Scientist: The target is a DUF4375 domain-containing protein from Lewinellaceae.

Target sequence: MIKEATIERVLTRLESGADDFALEIQDFAQSQPELMSYLTNEEIEAFTDAERELLLFGAVVIYQSVTDERTEPDPVSGNAISIAEEANYELIGEGKGDFRQRVTPAFEQSPEEELLAFVEDMLVGEAEEEGITREAREPLFITLKTVVDVLTV

Starting binder: LPGNYTFWELVLIYLYLLVLRAAYPERAEEIQRLLEEAARRMKETGYVKEPARRVMRTREELRERGLGLEGRKEEMRRR

Folding the sequences together gives this model.
Amino acid sequence: MIKEATIERVLTRLESGADDFALEIQDFAQSQPELMSYLTNEEIEAFTDAERELLLFGAVVIYQSVTDERTEPDPVSGNAISIAEEANYELIGEGKGDFRQRVTPAFEQSPEEELLAFVEDMLVGEAEEEGITREAREPLFITLKTVVDVLTV
Amino acid sequence: LPGNYTFWELVLIYLYLLVLRAAYPERAEEIQRLLEEAARRMKETGYVKEPARRVMRTREELRERGLGLEGRKEEMRRR
Repeated sequence: MIKEATIERVLTRLESGADDFALEIQDFAQSQPELMSYLTNEEIEAFTDAERELLLFGAVVIYQSVTDERTEPDPVSGNAISIAEEANYELIGEGKGDFRQRVTPAFEQSPEEELLAFVEDMLVGEAEEEGITREAREPLFITLKTVVDVLTV
Repeated sequence: LPGNYTFWELVLIYLYLLVLRAAYPERAEEIQRLLEEAARRMKETGYVKEPARRVMRTREELRERGLGLEGRKEEMRRR
């Protein structure tokens, strides 16, 4: 289980601008090419550019938090990504209620409560002012939980 | 590189250039210069600082309202 302090350390480092984000993208893409392809695939979901930027940001935070605490994960296969995404779509896509209620089953299913809380928190509050549509919140959560699931096996 | 790319366009260009560098080692030095320019432009946008700052602010606000992870765990215990 990835710790809150690790996530906060990664967020603080990114906020400071000390790291070159392009180098973080390069490291991520070289280590996890199938995940990067998944995040940038414009054919799967009609996310806006702002939503895709947020997906990449969230995925980088997840990847850096995992690699800060653990040995570098093996490259994840496209099949593993597809299996995890399908499971998450069934878990969350059938829920009722508001966004918080609809993602609750994810917290019951996964031990990675801090990473899932980070993903949820990123999608609420002032996210709409950054161009994140309300209708995209569940698909964005599903995509990022898929990243959590395959990187934390 | 042409002048007026958005942050997301720069990300896609950067990823494409990484693929090209791997595919054409005989042009690696030229491609490396383009990678460095794209990276420089991404940094000039400052785009990553804003989502990081916003998320940290949102997480603090939710925690103050009892809607953070601890509040969620309490809600889950009540069912």

All structures and outcomes here are computed predictions, untested by experiment.

The first round puts phenylalanine in place of Tyr14, glutamate in place of Lys49 and valine in place of Ala52. In the binder's first helix, Tyr14 lies against target Ala22, Ile25 and Gln26, hydrogen bonding to Ala22's backbone. In its third, Lys49 grazes the target around Glu15, and Ala52 touches target Leu14, Glu15 and Phe57. Good or bad for binding?

Colleague: Good, by prediction, and this becomes the running best. Phe14 keeps the packing without the hydrogen bond, Glu49 grazes target Glu15, and Val52 trades target Leu14 for Leu11. Added hydrophobic character may help, but no single swap can take the credit.

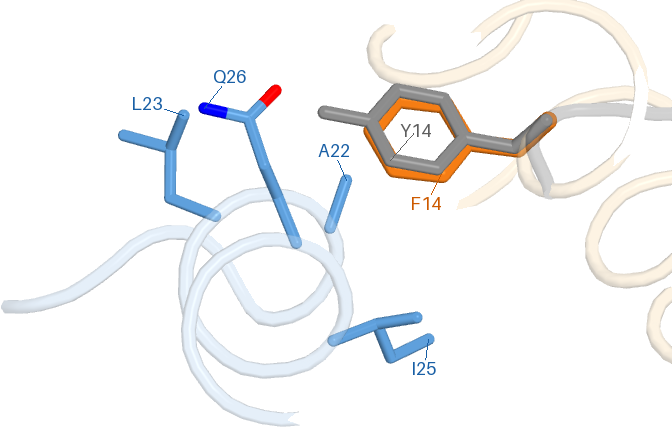
Phenylalanine (orange) in place of Tyr14 (gray), with target Ala22, Ile25 and Gln26 (blue). In every panel, a dashed line is a polar contact in that particular model; the description keeps to bonds found in a majority of the models.

Scientist: Tyr47, in the binder's third helix, rests on target Glu53. Which direction does affinity move with alanine in its place?

Colleague: Nowhere; predicted affinity stays about put. Alanine makes no lasting contact, so the ring seems dispensable. We keep the running best.

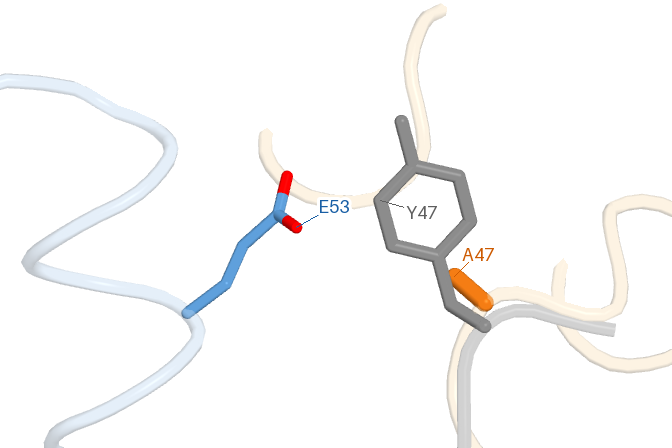
Alanine in place of Tyr47, with target Glu53.

Scientist: Further along, Thr58 sits against target Val124 and Gly125. Tell me what lysine in its place does to affinity.

Colleague: Lowers it in the prediction, so threonine stays. Lysine hydrogen bonds to the backbone of target Asp121, Met122 and Val124 and forms a salt bridge with Glu130. But binder Pro51 and Arg54 lose packing, so the long side chain may disturb a close fit.

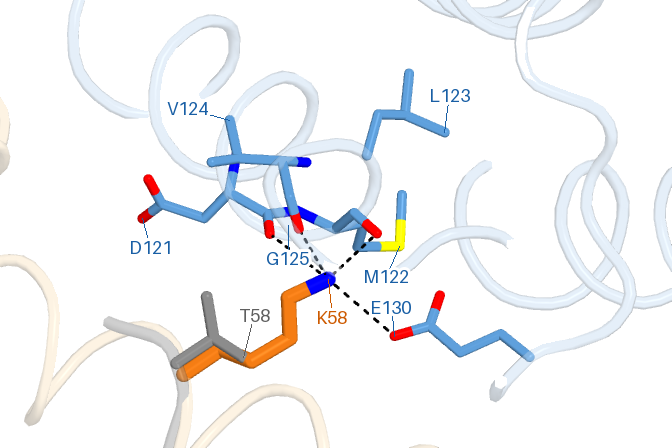
Lysine in place of Thr58, with target Asp121, Met122, Val124 and Glu130.

Scientist: Pro51, in the same helix, touches target Phe57. Will glutamine in its place let the binder engage more strongly?

Colleague: Yes, more strongly, as modelled, and it joins the running best. Glutamine touches Phe57 too, so the contacts explain little. Proline lacks the backbone hydrogen that helices use for bonding, and removing it may steady this one.

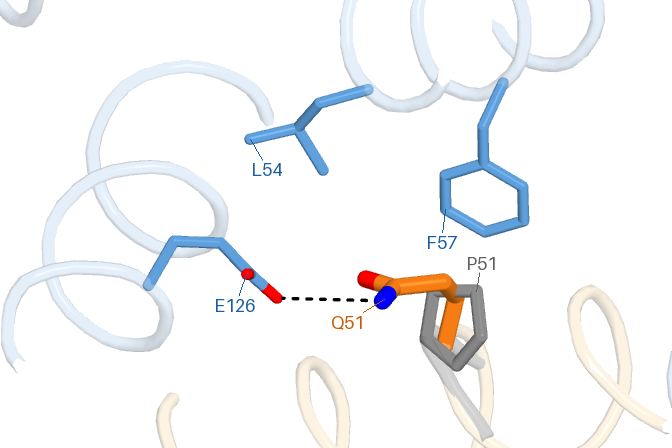
Glutamine in place of Pro51, with target Leu54 and Phe57.

Scientist: The binder's Arg54 forms salt bridges with target Glu126 and Glu129. Up, down, or flat: binding after asparagine takes its place?

Colleague: Flat, computationally, so arginine stays. Asparagine holds no steady contact. Those glutamates may be exposed enough to water that pairing with them earns little.

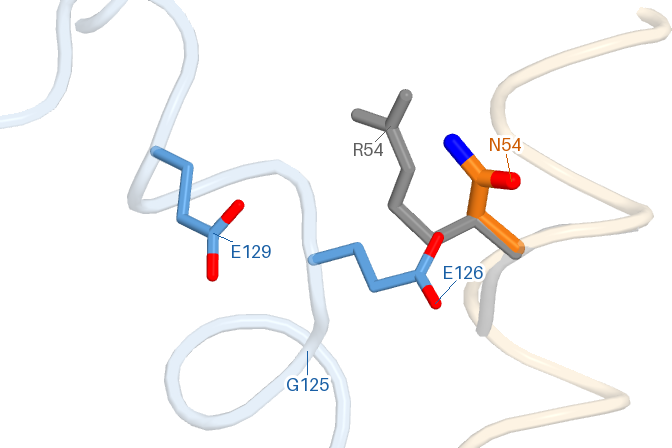
Asparagine in place of Arg54, with target Glu126 and Glu129.

Scientist: In the first helix, Phe7 leans on target Phe21 and Glu53. Good or bad for binding: methionine in its place?

Colleague: Neither, by prediction, and the swap is set aside. Methionine reaches both partners, suggesting a flexible hydrophobic side chain can stand in for the ring.

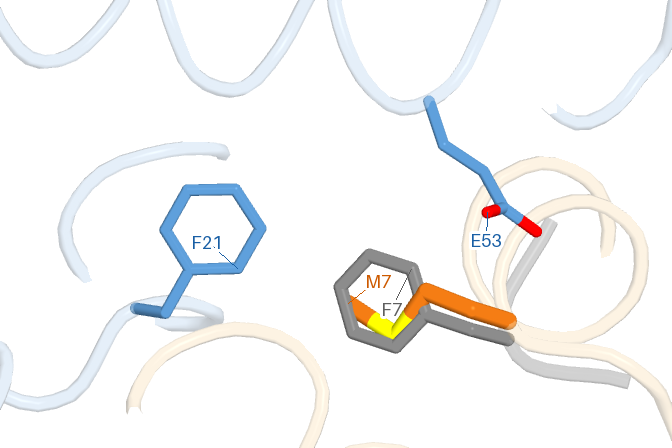
Methionine in place of Phe7, with target Phe21 and Glu53.

Scientist: This round has isoleucine in place of Val11, leucine in place of Tyr47 and glutamate in place of Gln51. The originals touch target Ile25 and Leu56, Glu53, and Phe57, respectively. Which way does affinity move?

Colleague: Predicted affinity hardly moves, and none is kept. Ile11 retains its partners, Leu47 loses contact, and Glu51 still meets Phe57, though near the like charge of target Glu130. Small effects could be cancelling.

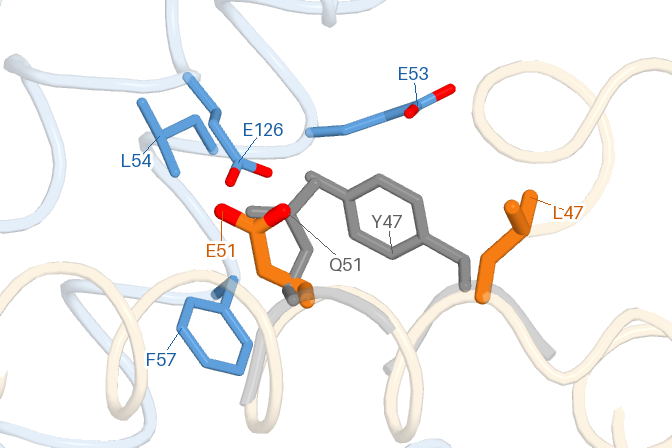
Glutamate in place of Gln51 and leucine in place of Tyr47, with target Glu53 and Phe57.

Scientist: Binder Val52 touches target Leu11, Glu15 and Phe57. Tell me what putting alanine back does to affinity.

Colleague: Leaves it essentially unchanged in the model, so valine stays. Alanine touches target Leu14 instead of Leu11 and keeps the others. Either seems to fit, which casts doubt on valine as the source of the first round's gain.

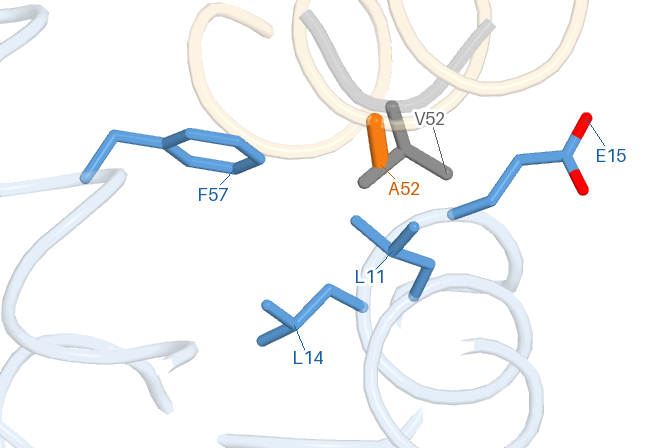
Alanine in place of Val52, with target Leu11, Leu14, Glu15 and Phe57.

Scientist: Take glycine in place of Leu15, aspartate in place of Leu18 and valine in place of Leu62. Leu15 meets target Ile25 and Met36, Leu18 meets Gln26, and Leu62, in the third helix, meets Asp121 and Val124. Will the binder engage more strongly?

Colleague: No, less strongly, by prediction, so the leucines stay. Asp18 hydrogen bonds to Gln26, but Gly15 loses contact and Val62 only brushes Asp121. Lost hydrophobic packing and glycine's poor fit in helices are plausible causes, though the swaps can't be separated.

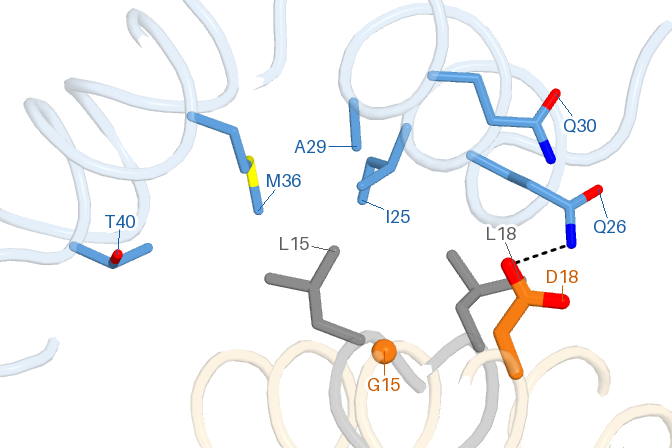
Glycine in place of Leu15 and aspartate in place of Leu18, with target Ile25, Gln26 and Met36.

Scientist: Now lysine in place of Glu49, glutamate in place of Leu67 and phenylalanine in place of Leu69. Glu49 touches target Glu15. Leu67, in a loop, rests on target Arg100 and bonds to it through its own backbone. Leu69, in the fourth helix, nestles among target Phe107, Glu113, Glu114 and Ala117. Up, down, or flat?

Colleague: Down, as predicted, and all are dropped. Lys49 still touches Glu15, Glu67 keeps only the backbone bond, and Phe69 loses Phe107 and Glu114. Poorer packing at this end may be responsible, but no swap is isolated.

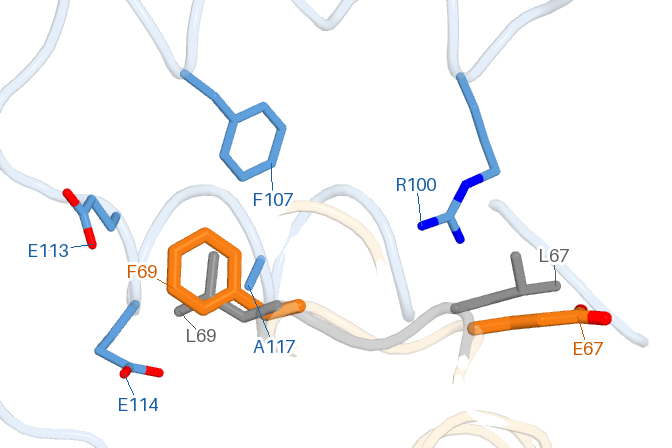
Phenylalanine in place of Leu69 and glutamate in place of Leu67, with target Arg100, Phe107 and Ala117.

Scientist: Consider proline in place of Phe7, alanine in place of Lys43 and proline in place of Arg59. Phe7 touches target Phe21 and Glu53, and Lys43, in the second helix, skims target Asp20. Arg59, in the third, forms salt bridges with target Glu4 and Asp121. Good or bad?

Colleague: Bad, with far weaker predicted binding, so none is kept. Pro7 retains only Glu53, while Ala43 and Pro59 make no lasting contact. The prolines may distort their helices as well as cost contacts, though the blame can't be divided.

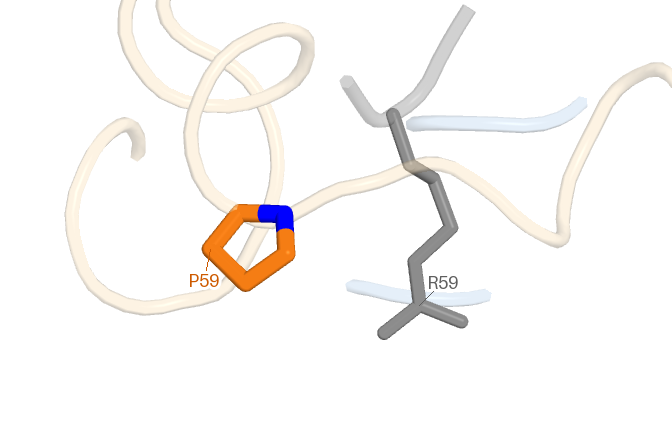
Proline in place of Arg59, with the old binder laid onto the new pose and no target residue near enough to draw.

Scientist: Which direction does affinity move with just lysine in place of Arg59, the partner of target Glu4 and Asp121?

Colleague: It stays about level in the model, and arginine remains. Lysine pairs with target Glu4 and Glu8 instead, so this acidic patch seems to accept either positive side chain.

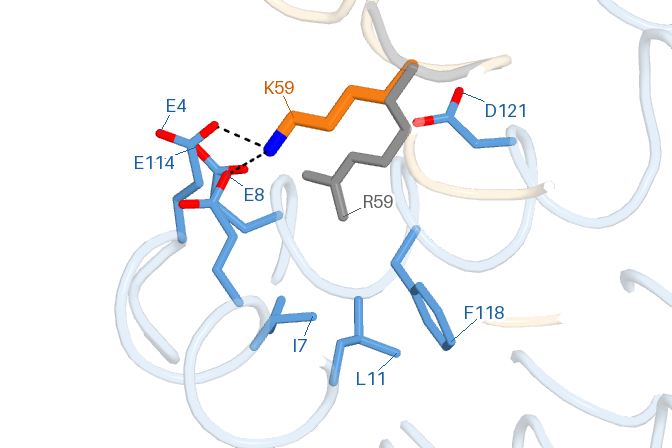
Lysine in place of Arg59, with target Glu4, Glu8 and Asp121.

Scientist: Back to Tyr47, resting on target Glu53. Tell me what phenylalanine in its place does.

Colleague: Leaves predicted affinity about the same, so tyrosine stays. The ring still meets Glu53, and the hydroxyl appears unnecessary, as alanine already suggested.

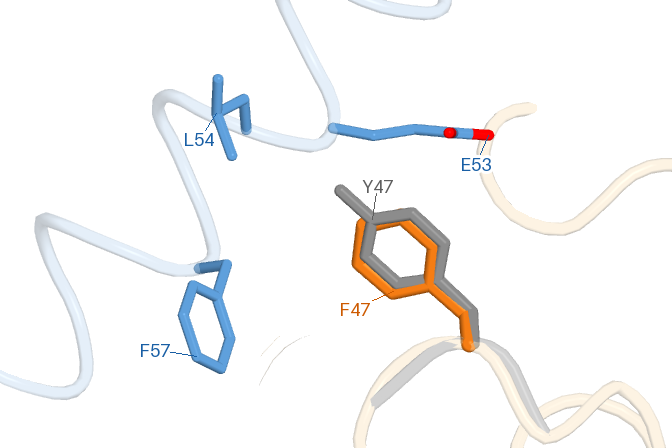
Phenylalanine in place of Tyr47, with target Glu53, Leu54 and Phe57.

Scientist: Arg63, late in the third helix, only grazes target Glu4. Will methionine in its place strengthen engagement?

Colleague: No, the binder is expected to hold about as strongly, and we keep arginine. Methionine finds no steady partner, but there was probably little to lose.

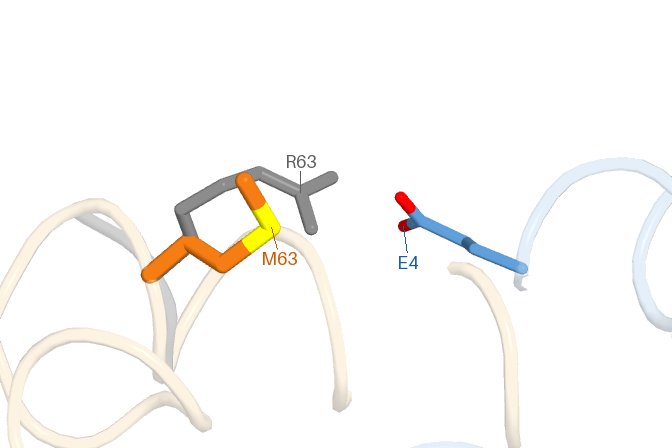
Methionine in place of Arg63, with target Glu4.

Scientist: Up, down, or flat: aspartate in place of Arg54, which pairs with target Glu126 and Glu129?

Colleague: Flat in the prediction, and it isn't kept. Aspartate loses the salt bridges and puts a like charge near Glu126. Tolerating even that suggests charge matters little here.

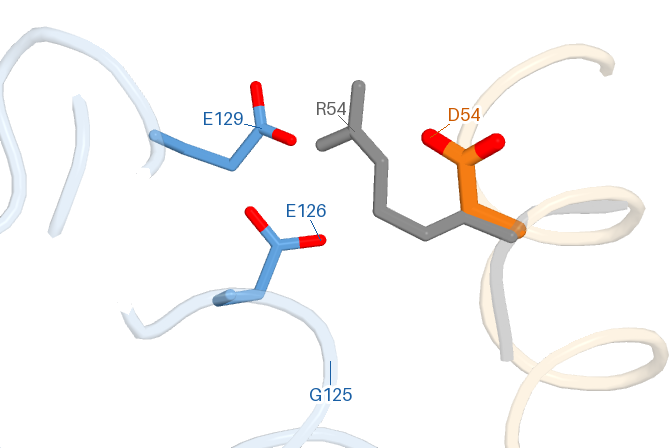
Aspartate in place of Arg54, with target Glu126 and Glu129.

Scientist: Binder Gln51 lies against target Phe57. Good or bad: asparagine in its place?

Colleague: Neither, as modelled, so glutamine stays. The shorter amide also reaches Phe57. That fits the idea that the earlier gain comes from removing proline.

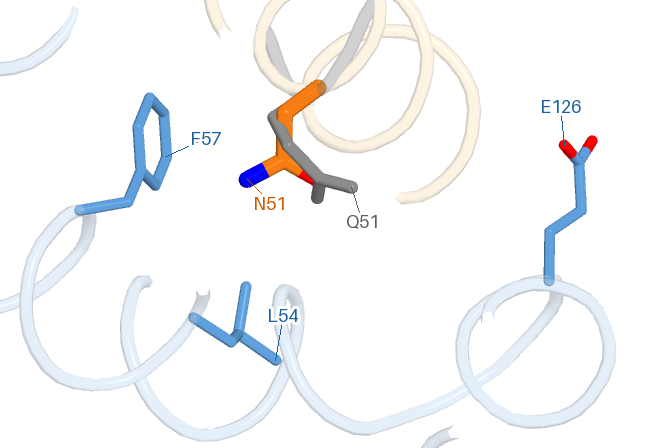
Asparagine in place of Gln51, with target Leu54 and Phe57.

Scientist: Which way does affinity move with leucine in place of Arg63, which skims target Glu4?

Colleague: Predicted affinity stays about put, as does the running best. Like methionine, leucine makes no lasting contact, so this position seems peripheral.

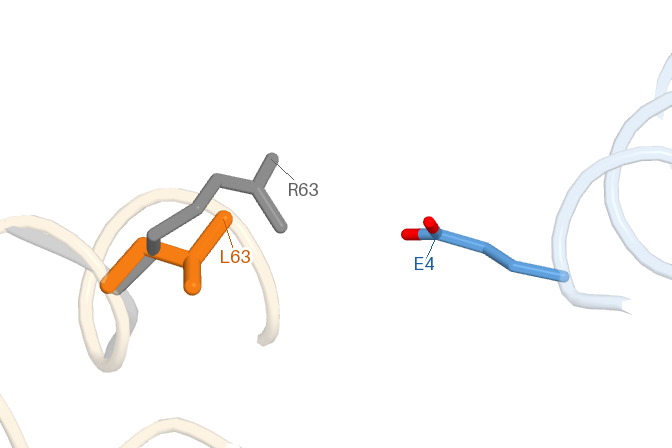
Leucine in place of Arg63, with target Glu4.

Scientist: Binder Leu69 sits among target Phe107, Glu113, Glu114 and Ala117. Tell me what glutamate in its place does.

Colleague: Lowers the predicted affinity, so leucine stays. The packing disappears, and the new negative charge lies near Glu113 and Glu114, which likely repel it.

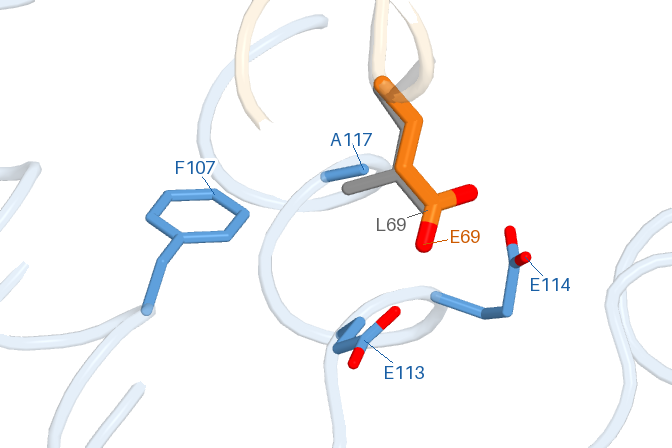
Glutamate in place of Leu69, with target Phe107, Glu113, Glu114 and Ala117.

Scientist: Will tyrosine in place of Leu69, among those same target residues, let the binder engage more strongly?

Colleague: No, less strongly, by prediction, and it is dropped. Tyrosine hydrogen bonds to Glu113 and still touches Phe107 and Ala117, but loses Glu114, while binder Lys73 loses its salt bridge to Glu113. As with phenylalanine, the ring may be too bulky.

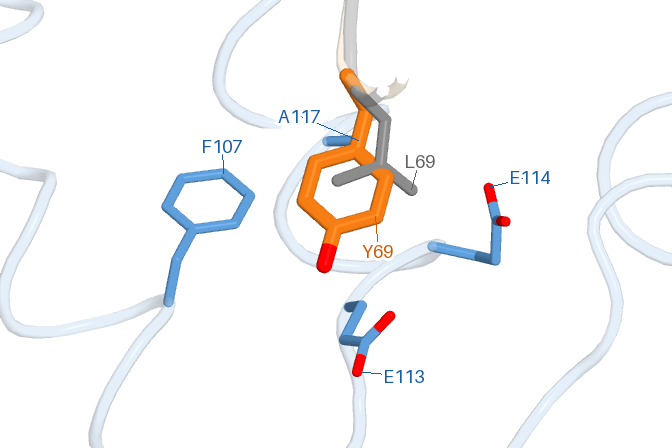
Tyrosine in place of Leu69, with target Phe107, Glu113, Glu114 and Ala117.

Scientist: Which design is best overall?

Colleague: The one carrying Phe14, Glu49, Gln51 and Val52. It is predicted to bind far better than the start, with a confidently modelled interface.

Final binder: LPGNYTFWELVLIFLYLLVLRAAYPERAEEIQRLLEEAARRMKETGYVEEQVRRVMRTREELRERGLGLEGRKEEMRRR

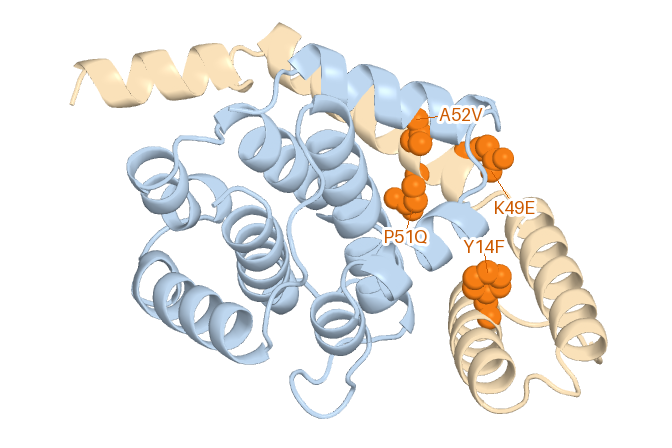
The final complex, with the target pale blue, the binder pale orange and the changed side chains as orange spheres.

Scientist: So what does this target want from a binder?

Colleague: The predictions favor hydrophobic packing from well-formed helices. In the binder's first helix, Phe7, Trp8, Val11, Phe14 and Leu15 cover the patch around target Phe21, Ile25, Met36 and Leu56, with methionine also acceptable at 7. In the third, Val52 and Val55 meet target Leu11, Phe57, Phe118 and Met122 between them. Position 51 prefers glutamine or asparagine to proline, 52 takes valine or alanine, and 59 takes either arginine or lysine.

In the fourth helix, leucine is favored at 69, against target Phe107 and Ala117. Nearby, binder Arg72, Lys73 and Glu75 pair with target Glu120, Glu113 and Arg100, although they, like Trp8 and Val55, are never varied. Positions 47, 54 and 63 are permissive.

The predictions argue against lysine at 58 and against glutamate or an aromatic ring at 69. From combined swaps, they also caution against helix prolines and against shrinking the interface leucines. Here a new hydrogen bond or salt bridge does not appear to repay lost packing.